The target is a phage gp6-like head-tail connector protein from Sphingobacteriaceae: MTTKEILKLYKIEMIIEQVNGYKIKNFIGGGDMEPFFSLAYATADTVDEDVIPAIQHFLNGNIPPIDPDLGGIGALATIYSDAVRFHNPYNGEIEQTIPLEHFKIIALAWRDFLLH

The starting design is a 75-residue minibinder: MAEISGKTIDNARELAKANGFSLFRDKETGFLAVADIKDPSPENKIYFASDDDLDDPDVQAQAFSAISYAMRKKQ

Structure prediction before any mutation:
Amino acid sequence: MTTKEILKLYKIEMIIEQVNGYKIKNFIGGGDMEPFFSLAYATADTVDEDVIPAIQHFLNGNIPPIDPDLGGIGALATIYSDAVRFHNPYNGEIEQTIPLEHFKIIALAWRDFLLH
Amino acid sequence: MAEISGKTIDNARELAKANGFSLFRDKETGFLAVADIKDPSPENKIYFASDDDLDDPDVQAQAFSAISYAMRKKQ
């Protein structure tokens, strides 16, 4: 699937908003991915330094010895070899599961949007 | 709920208030959060920053994003 098809599948829009006279690059839609990217990983540097390397580690077949949690503010995600799972912070239930290959494409698209 | 104040963050605080939200530092977590004034239960709090400089423009941008998210979620 192309990047455009994946963004449409998850109903994701990456937009520039004017909020109280300030220009904000924002991630709209995608369920828990919205607060995850728009609140916790809102700069290209944080996506490049924290999110992409974690995804690539698991796509390469590596398994870390420690729980691979991402986020913590706004949204909590755990990366597995097959998928990313977002958890409800109050009851621990899985709210959303996204194939890891889809999550990589979305994260790279967001990083590219933040850069340009 | 402890009201926050700062030269830069006051812009976001006023925007939140105008839209029915409170922008505050949560005493339980120490994190900055947005919540609906009429429904401030824990599951409705949207956390967006921790122990950050309230005069940092990046914290203001995060607050605006959190307010925008809160308004969309309420629809």

The site spans a sheet, a helix and nearby loops. The binder's second helix lies across the target's strand residues V19, Y22, I24 and I28 and reaches helical E34 and P35, while its third strand and a loop meet target I73 and Y90. All structures and outcomes here are computed, with each verdict resting on a predicted interface and none on an assay.

## Round 1: Q60Y and R72H

Both edits fall in the binder's second helix, where Q60 grazes target Y22, and R72 rests on target I28 and forms a salt bridge with E34. The variant is predicted to bind more weakly than the starting design. No reliable pose emerges. Histidine is shorter than arginine and mostly uncharged, so it may lose the salt bridge, though Q60Y could share the blame.

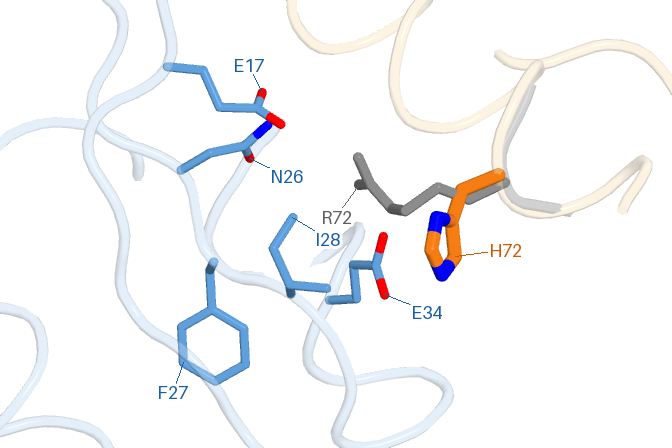
R72H, laid onto the earlier pose near target E17, N26, F27, I28 and E34, with the old side chain gray, the new one orange and target residues blue. In every panel, a dashed line is a polar contact in that particular model; the discussion ignores those that don't recur across predictions.

## Round 2: Y47E

Y47, on the binder's third strand, packs against target I73. Modelled with the target, Y47E seems no different as a binder and is not kept. Glutamate only brushes target L39, I73 and G74, suggesting that the ring's packing is dispensable here.

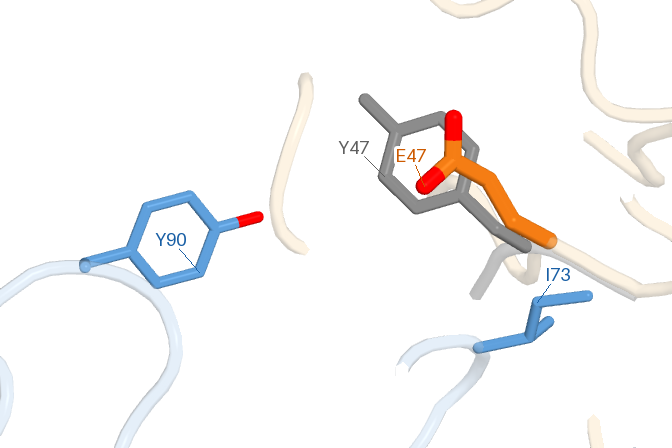
Y47E with target I73 and Y90.

## Round 3: S50D and A61N

Binder loop residue S50 lightly touches target I73, and A61 in the second helix lightly touches target I24. Under these edits, predicted affinity holds steady, so neither is kept. D50 sits more closely against I73 and N61 still only skims I24. Polar groups probably have little to offer these hydrocarbon side chains.

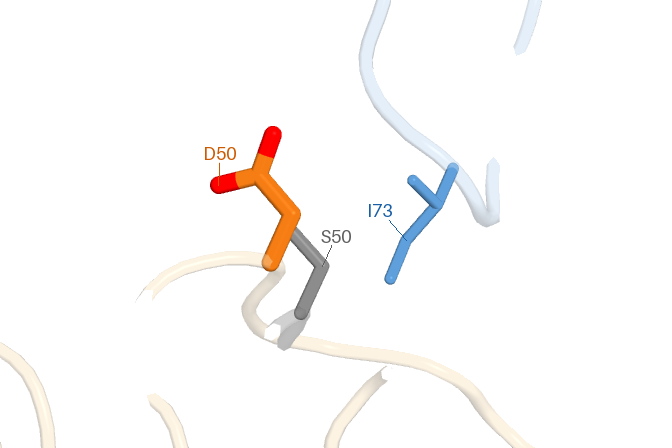
S50D beside target I73.

## Round 4: Y69H

Y69, in the binder's second helix, lies against target E34 and P35. The Y69H variant is expected to bind more weakly than the current lead, still the starting design. The model cannot place it confidently. Aromatic rings stack well on proline, and the smaller, more polar histidine likely covers this patch less effectively.

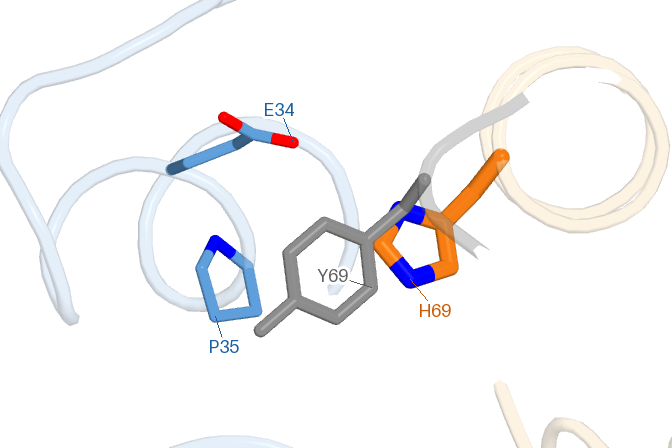
Y69H with target E34 and P35.

## Round 5: N11R, F48R, A49G and F64Y

N11, in the binder's first helix, hydrogen-bonds to target Y22. On the third strand, F48 grazes target L39 and I73, and A49 grazes I73. F64, in the second helix, packs against target V19, N20, Y22 and I24. The modelled variant is seemingly a weaker binder, with no dependable pose. Adding charges and a hydroxyl near hydrophobic surface could be costly, as could glycine in a strand, but the effects cannot be separated.

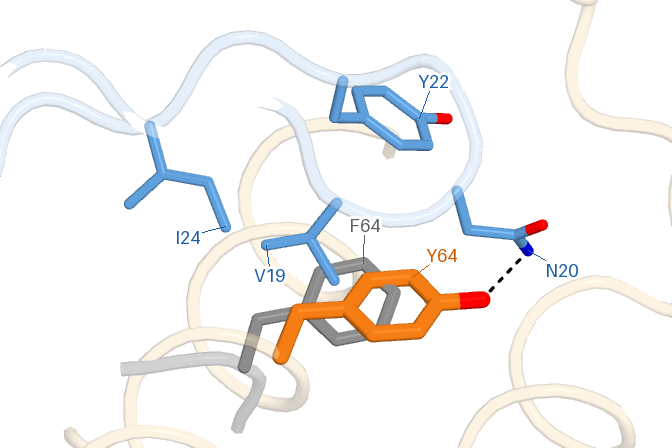
F64Y among target V19, N20, Y22 and I24.

## Round 6: S5L and Q62K

S5, in the binder's opening loop, has no consistent target contact, and Q62 in the second helix just reaches target L39. Under these edits, computed affinity moves upward, and the variant becomes the current lead. L5 brushes target Y22 and K62 packs against target A40. Binder K7 also gains a hydrogen bond to the target's K23 backbone, binder N19 gains one to target N20, and binder L15 settles on Y22. The N-terminal region appears better seated, though this round alone cannot credit either edit.

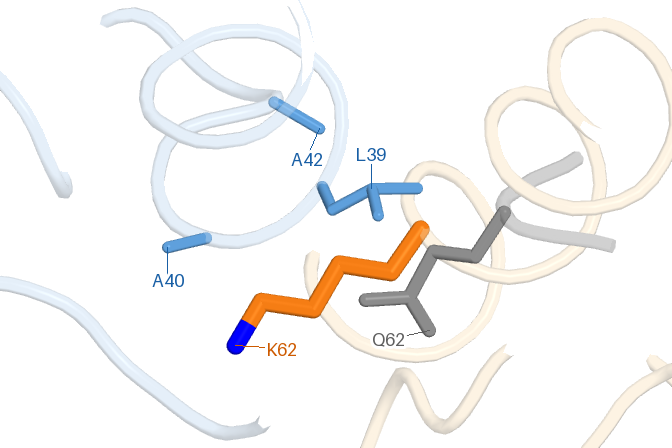
Q62K with target L39, A40 and A42.

## Round 7: E3G and N11R

Binder loop residue E3 skims target G21, and N11 now packs against target Y22. The variant is predicted to bind far more weakly than the current lead. It has no trustworthy pose. Arginine may crowd Y22, but both variants carrying N11R include other edits, so it remains only a suspect.

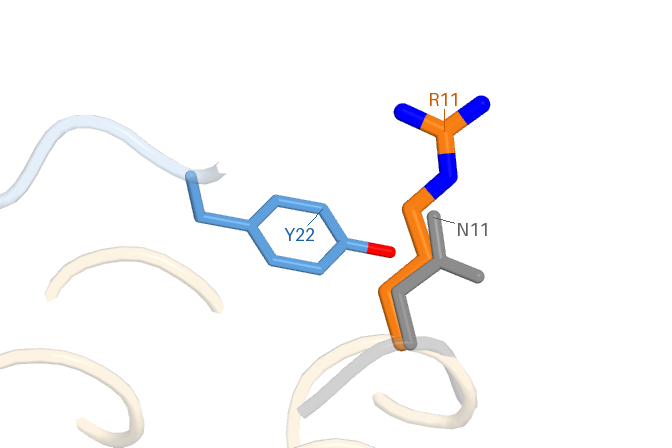
N11R beside target Y22.

## Round 8: L15R and Y47W

L15, in the binder's first helix, packs against target V19, N20 and Y22, while Y47 rests on target I73. In the modelled complex, the variant looks like a weaker binder. R15 barely reaches V19, whereas W47 retains I73. The pose shifts, and despite some new contacts, the hydrogen bonds from binder K7 and N19 disappear, as does binder I46's packing on target L39. Putting a charge on a hydrophobic patch is the likelier cause, though it is not tested alone.

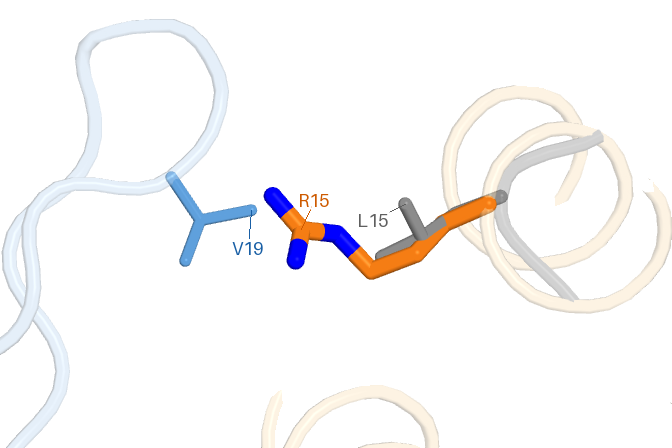
L15R near target V19, with the old binder laid onto the new pose.

## Round 9: K62Q

This edit restores the binder's original glutamine where K62 packs against target A40. Predicted affinity rises, making this the current lead. Q62 lies against target L39 and A40 and hydrogen-bonds to the L39 backbone, which a neutral amide probably suits better than a charged amine. The lead now differs from the start only by S5L, so that edit earns the credit for the earlier predicted gain.

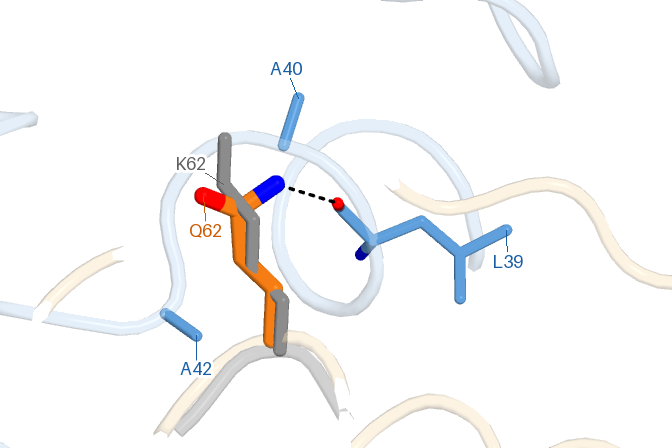
K62Q with target L39, A40 and A42.

## Round 10: G6E and N19F

Binder loop residue G6 grazes target Y22, and N19 in the first helix hydrogen-bonds to target N20. The variant is expected to bind more strongly and becomes the current lead. E6 still only grazes Y22, while F19 trades the hydrogen bond for packing on target V19 and N20. Either that added coverage or a stiffer loop without glycine could be responsible.

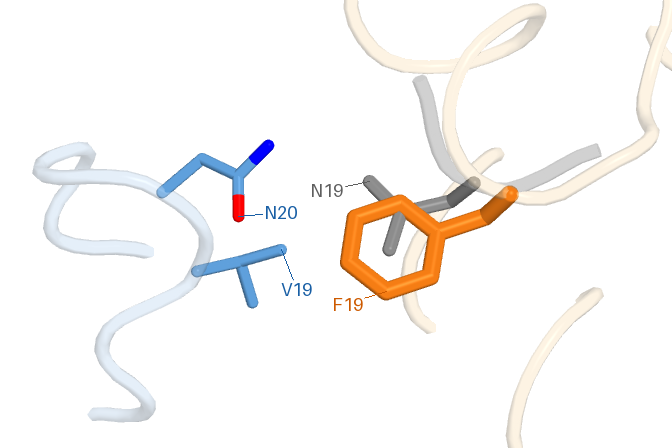
N19F with target V19 and N20.

## Round 11: I4V and F31Y

Binder loop residue I4 makes no lasting target contact, and F31 on the second strand packs against target I73. As modelled, the variant seems to bind no differently and is set aside. V4 makes no lasting contact either, and Y31 preserves the ring's packing, which may explain the tie.

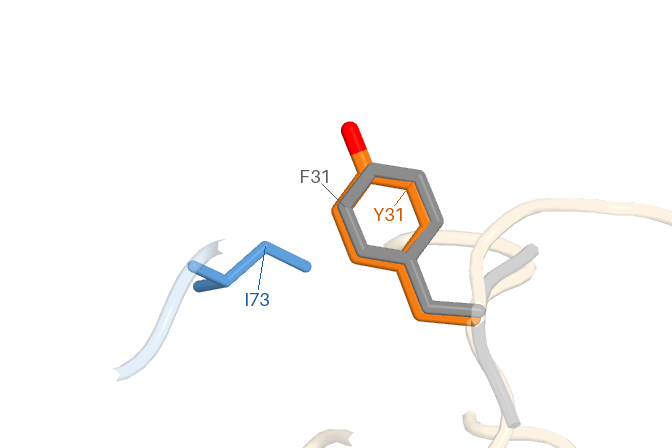
F31Y beside target I73.

## Round 12: F64M and A66S

In the binder's second helix, F64 packs against target Y22 and I24, and A66 brushes target L39. Under these edits, predicted affinity falls sharply, and no convincing pose remains. Flexible methionine may replace the flat ring poorly, and serine favors helices less than alanine does. Either could contribute.

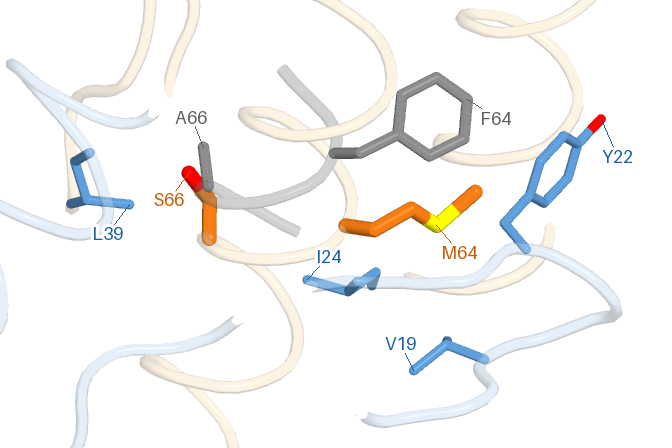
F64M and A66S with target V19, Y22, I24 and L39.

## Round 13: Q62Y

Binder Q62 packs against target L39 and A40. The Q62Y variant is predicted to bind more weakly than the current lead. Tyrosine hydrogen-bonds to the A40 backbone and packs against target A40 and A42, leaving L39. The contacts alone do not explain the loss, though glutamine may simply fit this helix end better than the longer lysine or bulkier tyrosine.

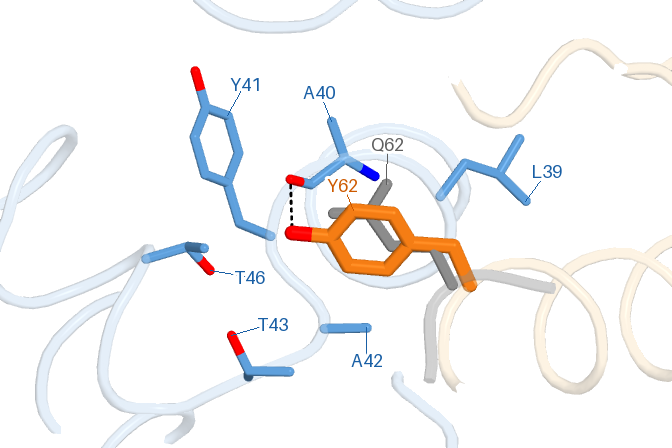
Q62Y with target L39, A40, Y41, A42, T43 and T46.

## Round 14: F31Y

Binder F31, resting on target I73, is now edited alone. The modelled variant again seems no different as a binder and is not kept. Y31 packs on the same residue, and its hydroxyl apparently adds little.

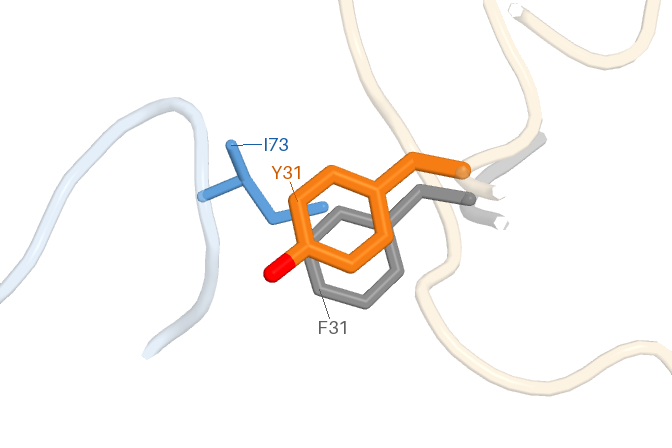
F31Y with target I73.

## Round 15: I46F and Y69L

I46, on the binder's third strand, packs against target L39, and Y69 covers target E34, P35 and L39. Under these edits, computed affinity drops steeply. F46 has no stable contact, and L69 touches target E34, S38 and L39 but leaves P35. A new hydrogen bond from binder Q62 to the target's A40 backbone and a salt bridge from binder R72 to target E17 do not compensate. The result fits a need for tyrosine's broad ring over P35, although I46F may also hurt.

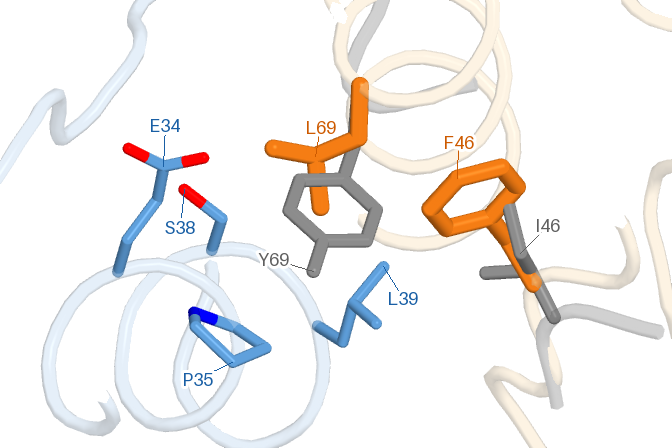
Y69L and I46F with target E34, P35, S38 and L39.

## Round 16: F19N, F31Y, A49V and M71I

Binder F19 packs against target V19 and N20, and F31 against target I73. A49 has no steady contact, while M71 in the second helix rests on target V19. The variant is predicted to bind more strongly and becomes the current lead.

N19 regains its hydrogen bond to N20, Y31 extends to target G72, V49 brushes target L39, and I71 only skims V19. Binder T29 now meets I73, binder F48 meets L39, and binder Q62 hydrogen-bonds to the target's A40 backbone. Packing is lost between binder N11 and target Y22, and between Q62 and L39. The binder's sheet may sit better, but no single edit can be credited.

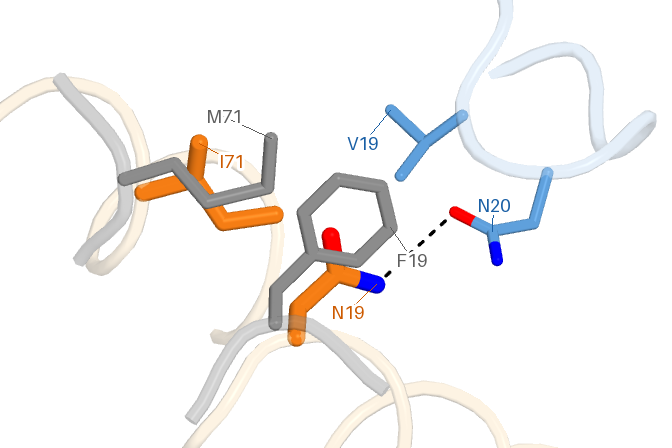
F19N and M71I with target V19 and N20.

## What the target wants

The best design comes from round 16 and carries S5L, G6E, F31Y, A49V and M71I: MAEILEKTIDNARELAKANGFSLFRDKETGYLAVADIKDPSPENKIYFVSDDDLDDPDVQAQAFSAISYAIRKKQ

Its modelled interface is confident, and it is predicted to bind far better than the start.

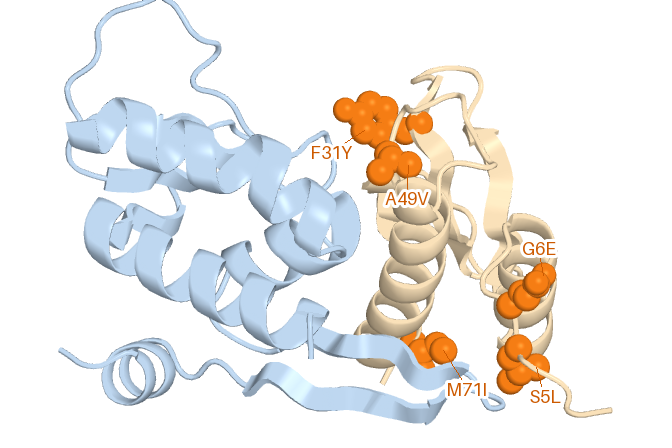
The final complex, target pale blue and binder pale orange, with side chains that differ from the start as orange spheres.

The predictions favor hydrophobic cover for the target's V19, Y22 and I24, supplied by binder L5, L15 and F64, with hydrogen bonds from binder K7 and N19 alongside. Along the binder's second helix, they favor glutamine at 62 against the target's A40 backbone, tyrosine at 69 over target P35, and arginine at 72 pairing with target E34. Binder I46 and F48 cover target L39. The support is cleanest for L5, Q62 and Y69, whose effects are isolated.

The region facing target I73 looks more forgiving, accepting phenylalanine or tyrosine at binder position 31 and even glutamate at 47. The predictions argue against lysine or tyrosine at 62 and histidine at 69. On evidence from combined edits only, they also discourage arginine at 11 or 15 and replacing I46, F64 or R72.